Engineer: The surface this nanobody covers is a loop and nearby helices and strands of a DUF2087 domain-containing protein from Pseudolysinimonas.

The target is: MPVPDESVRRFLVRGEDTIDRYPRRQTDRRMLLQWIADRTFPPGEPALTESEVNGRLYRYSEDVAVLRRYLVDAGMLDRSSDGTAYRRILISVVE

The starting binder is: QVQLQESGGGLVQPGGSLRLSCAASGSTLSRYVVGWYRQVPGKERELVATILSDGRTYFADSARGRFTISRGNAKNTVYLQMNNLKPEDTAVYYCWSTNQYRPSSPTWGQGTQVTVSS

Structure prediction before any mutation:
């Protein structure tokens, strides 16, 4: 089920895709992160460098390192053991 | 194993249209994610569009609203329709594919040049 735009709107700067604040509730934060991941990192795409990941995330946050870490911690991106590559985790594998 | 061949690139004026084709051989694409990257020399590659095995699509912001991606009915081919082309769309376009349900290293095409110039 895709996350509807309206369900995350309250966490974004009005009229923008930029995060105004991260939700405090775990379920709301995961929903926001899922919304970003689905729009940004299609499943099955070749592995990305950190620079490529950052370049996509700037529209959502000026602090891309925090956002990238949240996406990895939420299980939506997988970072290689040597830190050189990122890939979108298939949703069914995470659950 | 699957092999990919791109075609359809060329020179076009701003505002024009091109349709790129990514034809597969050796296996069907029915279980594959297929997509397009583009690269300008000296810059990082950029994702353009993807199509999942179930037909869902993704577009980078630079392409959204101007490009569409589709699968051919009777052919093992994926198309990228590019409309309202701009000089910044000038790049080598690479088709790639990955088995969506058994992920592996992607297969890449050879690339096709798109040049948008007045």
């Amino acid at each position: 089920m895709p996350v509807p735009d309206e369900s995350v709107r309250r966490f974004l700067v009005r009229g923008e895709d930029t995060i105004d604040r991260y939700p405090r509730r775990q379920t709301d934060r995961r929903m926001l992160l899922q919304w970003i991941a689905d729009r940004t990192f299609p499943p099955g795409e070749p592995a990305l460098t950190e620079s490529e990941v950052n370049g996509r995330l700037y529209r959502y946050s000026e602090d891309v390192a925090v956002l990238r870490r949240y996406l990895v911690d939420a299980g939506m991106l997988d970072r290689s053991s040597d830190g050189t590559a990122y890939r979108r985790i298939l949703i069914s594998v995470v659950e | 194993q699957v092999q990919l061949q791109e075609s359809g690139g060329g020179l076009v004026q701003p505002g024009g249209s091109l349709r790129l084709s990514c034809a597969a051989s050796g296996s069907t694409l029915s279980r594959y994610v297929v997509g397009w990257y583009r690269q300008v020399p000296g810059k990082e590659r950029e994702l353009v569009a993807t199509i999942l095995s179930d037909g869902r699509t993704y577009f980078a912001d630079s392409a959204r609203g101007r490009f569409t991606i589709s699968r051919g009915n009777a052919k093992n081919t994926v198309y990228l329709q590019m409309n309202n082309l701009k000089p910044e769309d000038t790049a080598v376009y690479y088709c790639w594919s990955t088995n969506q349900y058994r992920p592996s290293s992607p297969t890449w095409g050879q690339g096709t040049q798109v040049t948008v110039s007045s």

Analyst: That loop includes target P42, P43, G44, E45 and P46. Numbering is sequential along each chain, with no antibody scheme. All structures and binding outcomes here are predictions, with no measurements behind them.

Engineer: Binder P103, in CDR3, has no steady target contact. Is P103G worth it?

Analyst: Probably, yes. A gain in binding is predicted, and the edit carries forward. Glycine makes no steady contact either, so its flexibility may be helping CDR3 settle.

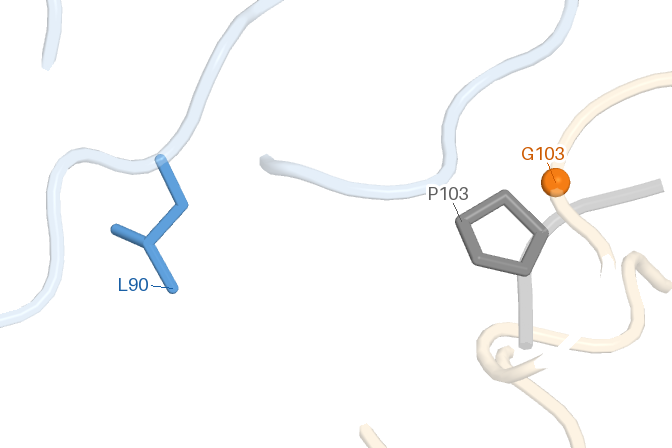
P103G near target L90, with the old side chain gray, the new one orange and the target blue. Dashes in these pictures mark polar contacts in a single prediction; the discussion ignores those that don't recur across predictions.

Engineer: Binder W96, in CDR3, lies against target G44, E45 and P46. True or false: W96H strengthens binding over the best design so far.

Analyst: False; predicted binding gets much weaker. No reliable pose emerges. Histidine's smaller, more polar ring probably cannot cover that stretch of loop.

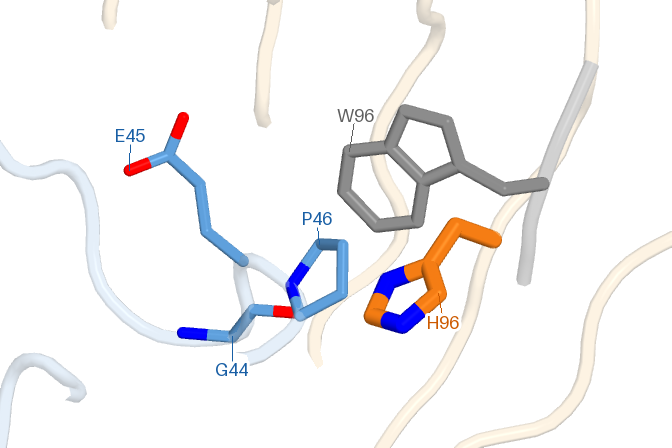
W96H with target G44, E45 and P46.

Engineer: Binder T98, also in CDR3, hydrogen-bonds to the backbone of target G44. Weaker or stronger with T98Y?

Analyst: Much weaker in the prediction, with no dependable placement. Tyrosine likely cannot reproduce a bond made by a short side chain at close range.

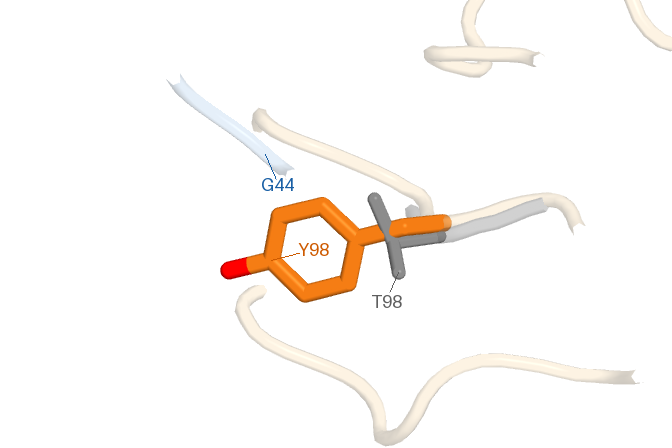
T98Y laid onto the earlier design's pose, with target G44.

Engineer: Binder R56, in CDR2, has no lasting target contact. Does R56I improve affinity?

Analyst: No, predicted affinity drops. Isoleucine meets target R59, but the pose shifts, and binder V33 and L47 lose contact with target G44 and E45, respectively. The new contact apparently doesn't repay those losses.

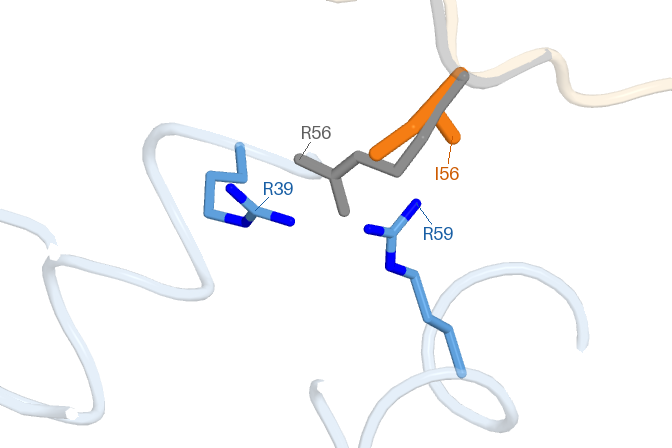
R56I with target R39 and R59, the old binder laid onto the new pose.

Engineer: Binder Q100, in CDR3, also lacks a steady contact. Is Q100E worth making?

Analyst: Probably, yes. Binding is predicted to improve, so it joins P103G in the best design so far. Glutamate adds a negative charge at similar size but only grazes target G44, so the contacts don't explain the gain.

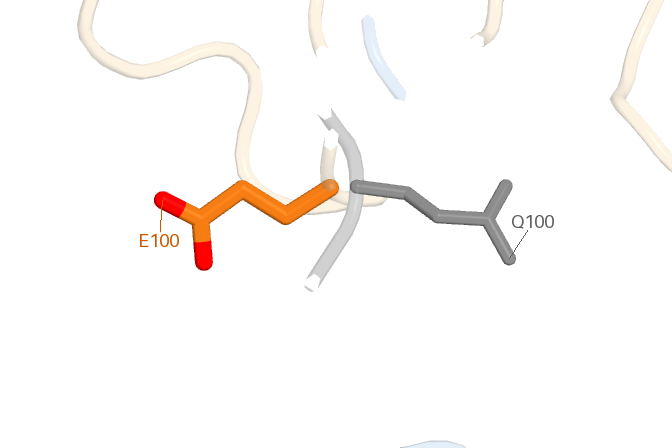
Q100E, with no target residue close enough to be drawn.

Engineer: Binder R31, in CDR1, has no consistent partner on the target. True or false: R31N strengthens binding.

Analyst: False; modelled binding weakens. Asparagine finds no partner either, while binder E44 and Y58 lose their packing against target S51 and R39, respectively. The effect seems indirect.

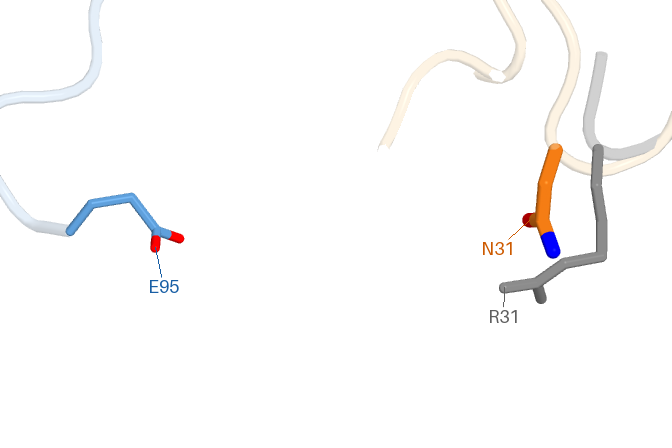
R31N with target E95.

Engineer: Binder T50, in CDR2, rests against target P42. Weaker or stronger with T50M?

Analyst: Far weaker, by prediction. Methionine touches target P42 and also E45, but binder E44 no longer packs against target S51. The longer chain may crowd the loop and disturb the fit elsewhere.

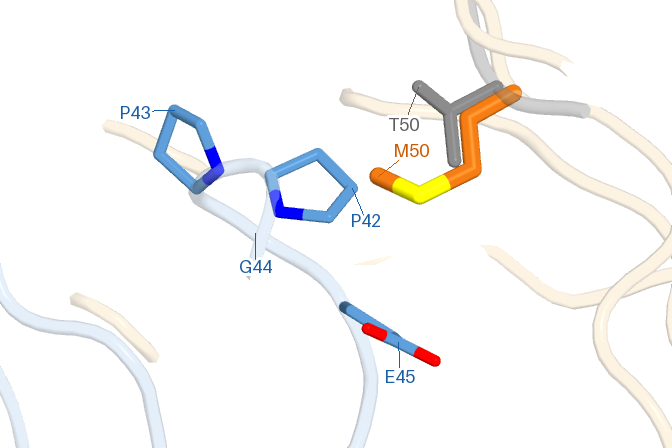
T50M with target P42, P43, G44 and E45.

Engineer: Binder L52, in CDR2, sits against target P43. Does L52Y improve affinity?

Analyst: No, computed affinity falls sharply, and the binder has no convincing pose. Leucine offers a nonpolar surface to the proline ring, whereas tyrosine may be too long and rigid for the space.

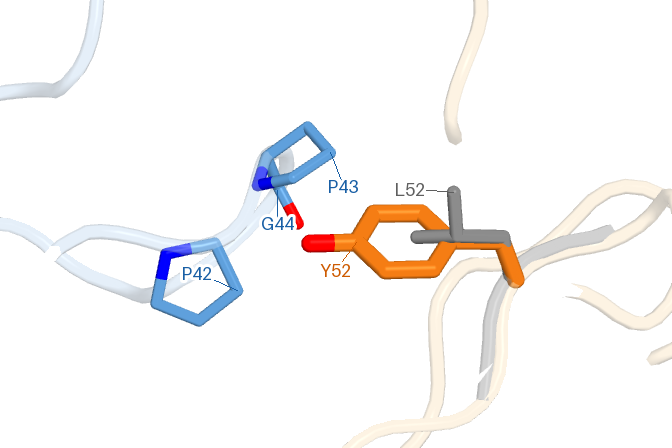
L52Y laid onto the earlier design's pose, with target P42, P43 and G44.

Engineer: Back to binder W96, which covers target G44 through P46. Is W96K worth it?

Analyst: Probably not; a large loss of binding is predicted, and the pose is uncertain. Lysine could in principle pair with target E45, but like histidine it lacks the broad face that seems to matter here.

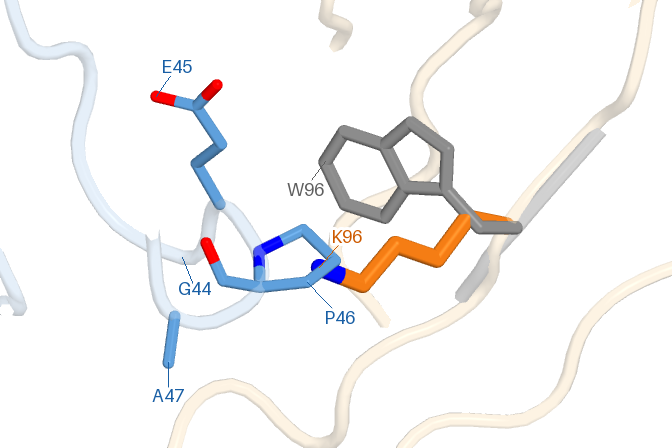
W96K laid onto the earlier design's pose, with target G44, E45, P46 and A47.

Engineer: Binder S104, in CDR3, just brushes target R87. True or false: S104V strengthens binding.

Analyst: False; binding is expected to weaken. Valine does pack against that arginine, but a small polar side chain may suit a charged neighbor better.

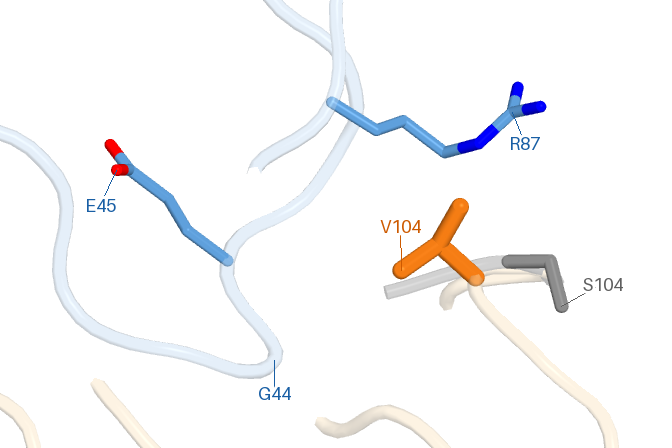
S104V with target G44, E45 and R87.

Engineer: Binder Y58, in CDR2, lies against target R39 and P42 and hydrogen-bonds to the R39 backbone. Weaker or stronger with Y58D?

Analyst: Much weaker, as modelled, with no trustworthy pose. Aspartate has a charge that could suit arginine, but presumably lacks the reach for that backbone bond and has no ring to lay against proline.

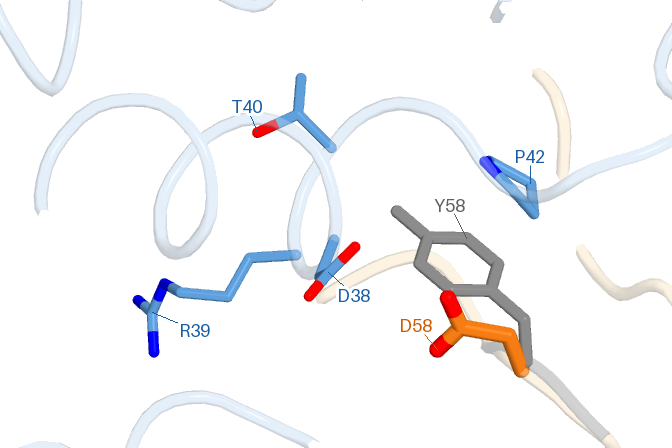
Y58D laid onto the earlier design's pose, with target D38, R39, T40 and P42.

Engineer: In the best design so far, binder G103 lightly touches target G44 through A47, plus R87. Does G103M improve affinity?

Analyst: No, predicted affinity declines. Methionine packs against target R87 alone. As with the original proline, having a side chain may keep CDR3 from lying close to the target loop.

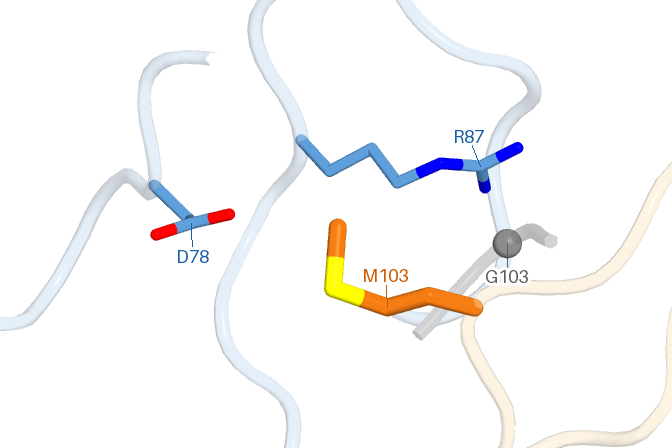
G103M with target D78 and R87, the old binder laid onto the new pose.

Engineer: Binder T98 still bonds to the backbone of target G44. Is T98D worthwhile?

Analyst: Probably not; binding is predicted to fall steeply. Aspartate forms a salt bridge with target R87 instead, and binder E100 gains contact with target P43 and a backbone hydrogen bond to L90. However, binder E44 and R45 lose their packing against target S51 and E52. Together with the tyrosine mutant, this suggests threonine's bond to G44 helps seat the binder.

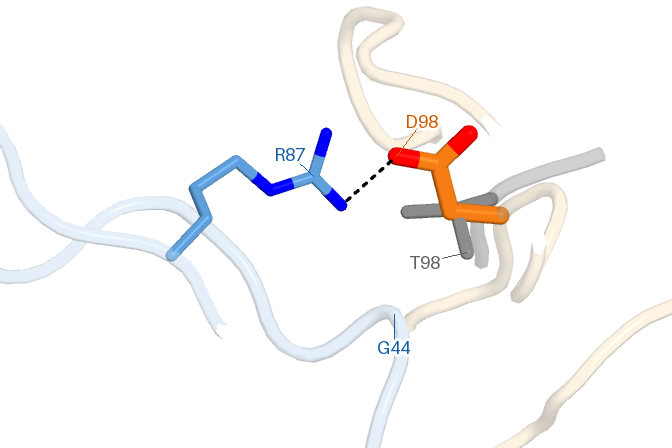
T98D with target G44 and R87.

Engineer: Binder G103 skims the target loop and R87. True or false: G103P, restoring the starting residue, strengthens binding.

Analyst: False; computed binding gets weaker. Proline holds no steady contact. Glycine is thus favored over both proline and methionine, plausibly for its smallness and backbone freedom.

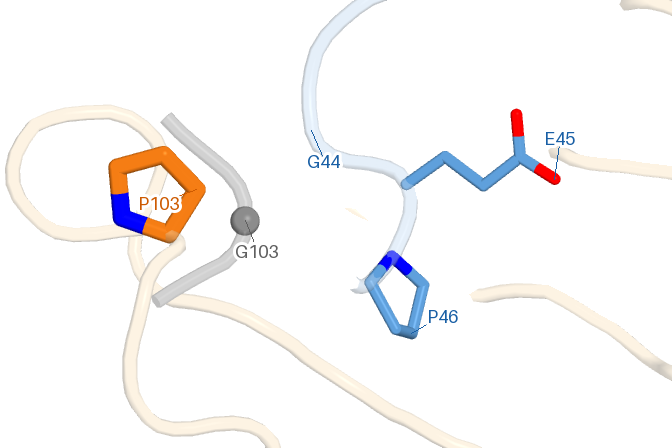
G103P with target G44, E45 and P46.

Engineer: Binder V33, in CDR1, nestles against target G44. Weaker or stronger with V33T?

Analyst: Far weaker in the prediction. Threonine keeps that contact, and binder Y58 and T98 gain packing against target P43 and G44. But Y58 loses its hydrogen bond to target R39, and binder E44 and R45 lose packing against target S51 and E52. The two side chains are similar in shape, so the hydroxyl is probably unwelcome here.

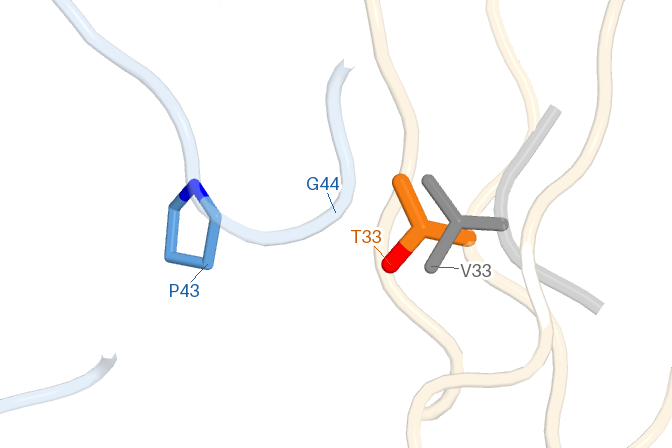
V33T with target P43 and G44.

Engineer: Does W96Y improve affinity, given that the binder's tryptophan spans target G44, E45 and P46?

Analyst: No, predicted affinity drops greatly, leaving no credible pose. Histidine, lysine and tyrosine all fall far short, suggesting that this site needs tryptophan's full double ring.

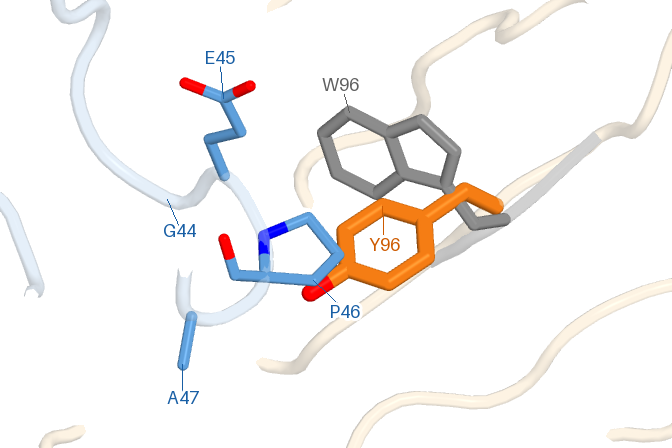
W96Y laid onto the earlier design's pose, with target G44, E45, P46 and A47.

Engineer: Which design is best overall?

Analyst: The mutant with P103G and Q100E. It is predicted to bind far better than the start, with a confidently modelled interface that includes a backbone hydrogen bond between binder Y101 and target G44.

Its sequence is: QVQLQESGGGLVQPGGSLRLSCAASGSTLSRYVVGWYRQVPGKERELVATILSDGRTYFADSARGRFTISRGNAKNTVYLQMNNLKPEDTAVYYCWSTNEYRGSSPTWGQGTQVTVSS

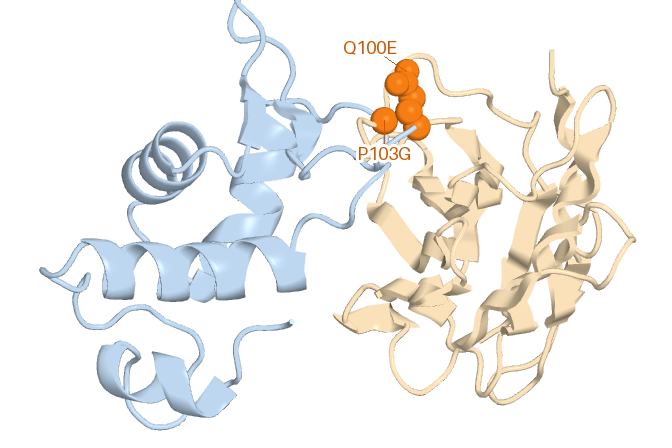
The final complex, with the target pale blue, the binder pale orange and side chains that differ from the start as orange spheres.

Engineer: So what does this target want from a binder?

Analyst: The predictions favor a close fit around its P42 to P46 loop. On the binder, that means tryptophan at 96, nonpolar valine at 33 and leucine at 52, compact threonine at 50, and threonine at 98 and tyrosine at 58 for hydrogen bonds to the target backbone. Glycine at 103 and glutamate at 100 are favored too.

The binder's framework also contributes, though no edit tests it. Y37, L47 and W108 join CDR3's P106 against the loop, E44 hydrogen-bonds to target S51, and R45 and D61 form salt bridges with target E52 and R59.

The predictions disfavor shrinking binder W96 or Y58, adding bulk at 50, 52, 98 or 103, and making 33 polar. They also argue against assuming that R31 and R56 are free to change, or chasing target R87, where all three mutants that gain a firmer contact fare worse.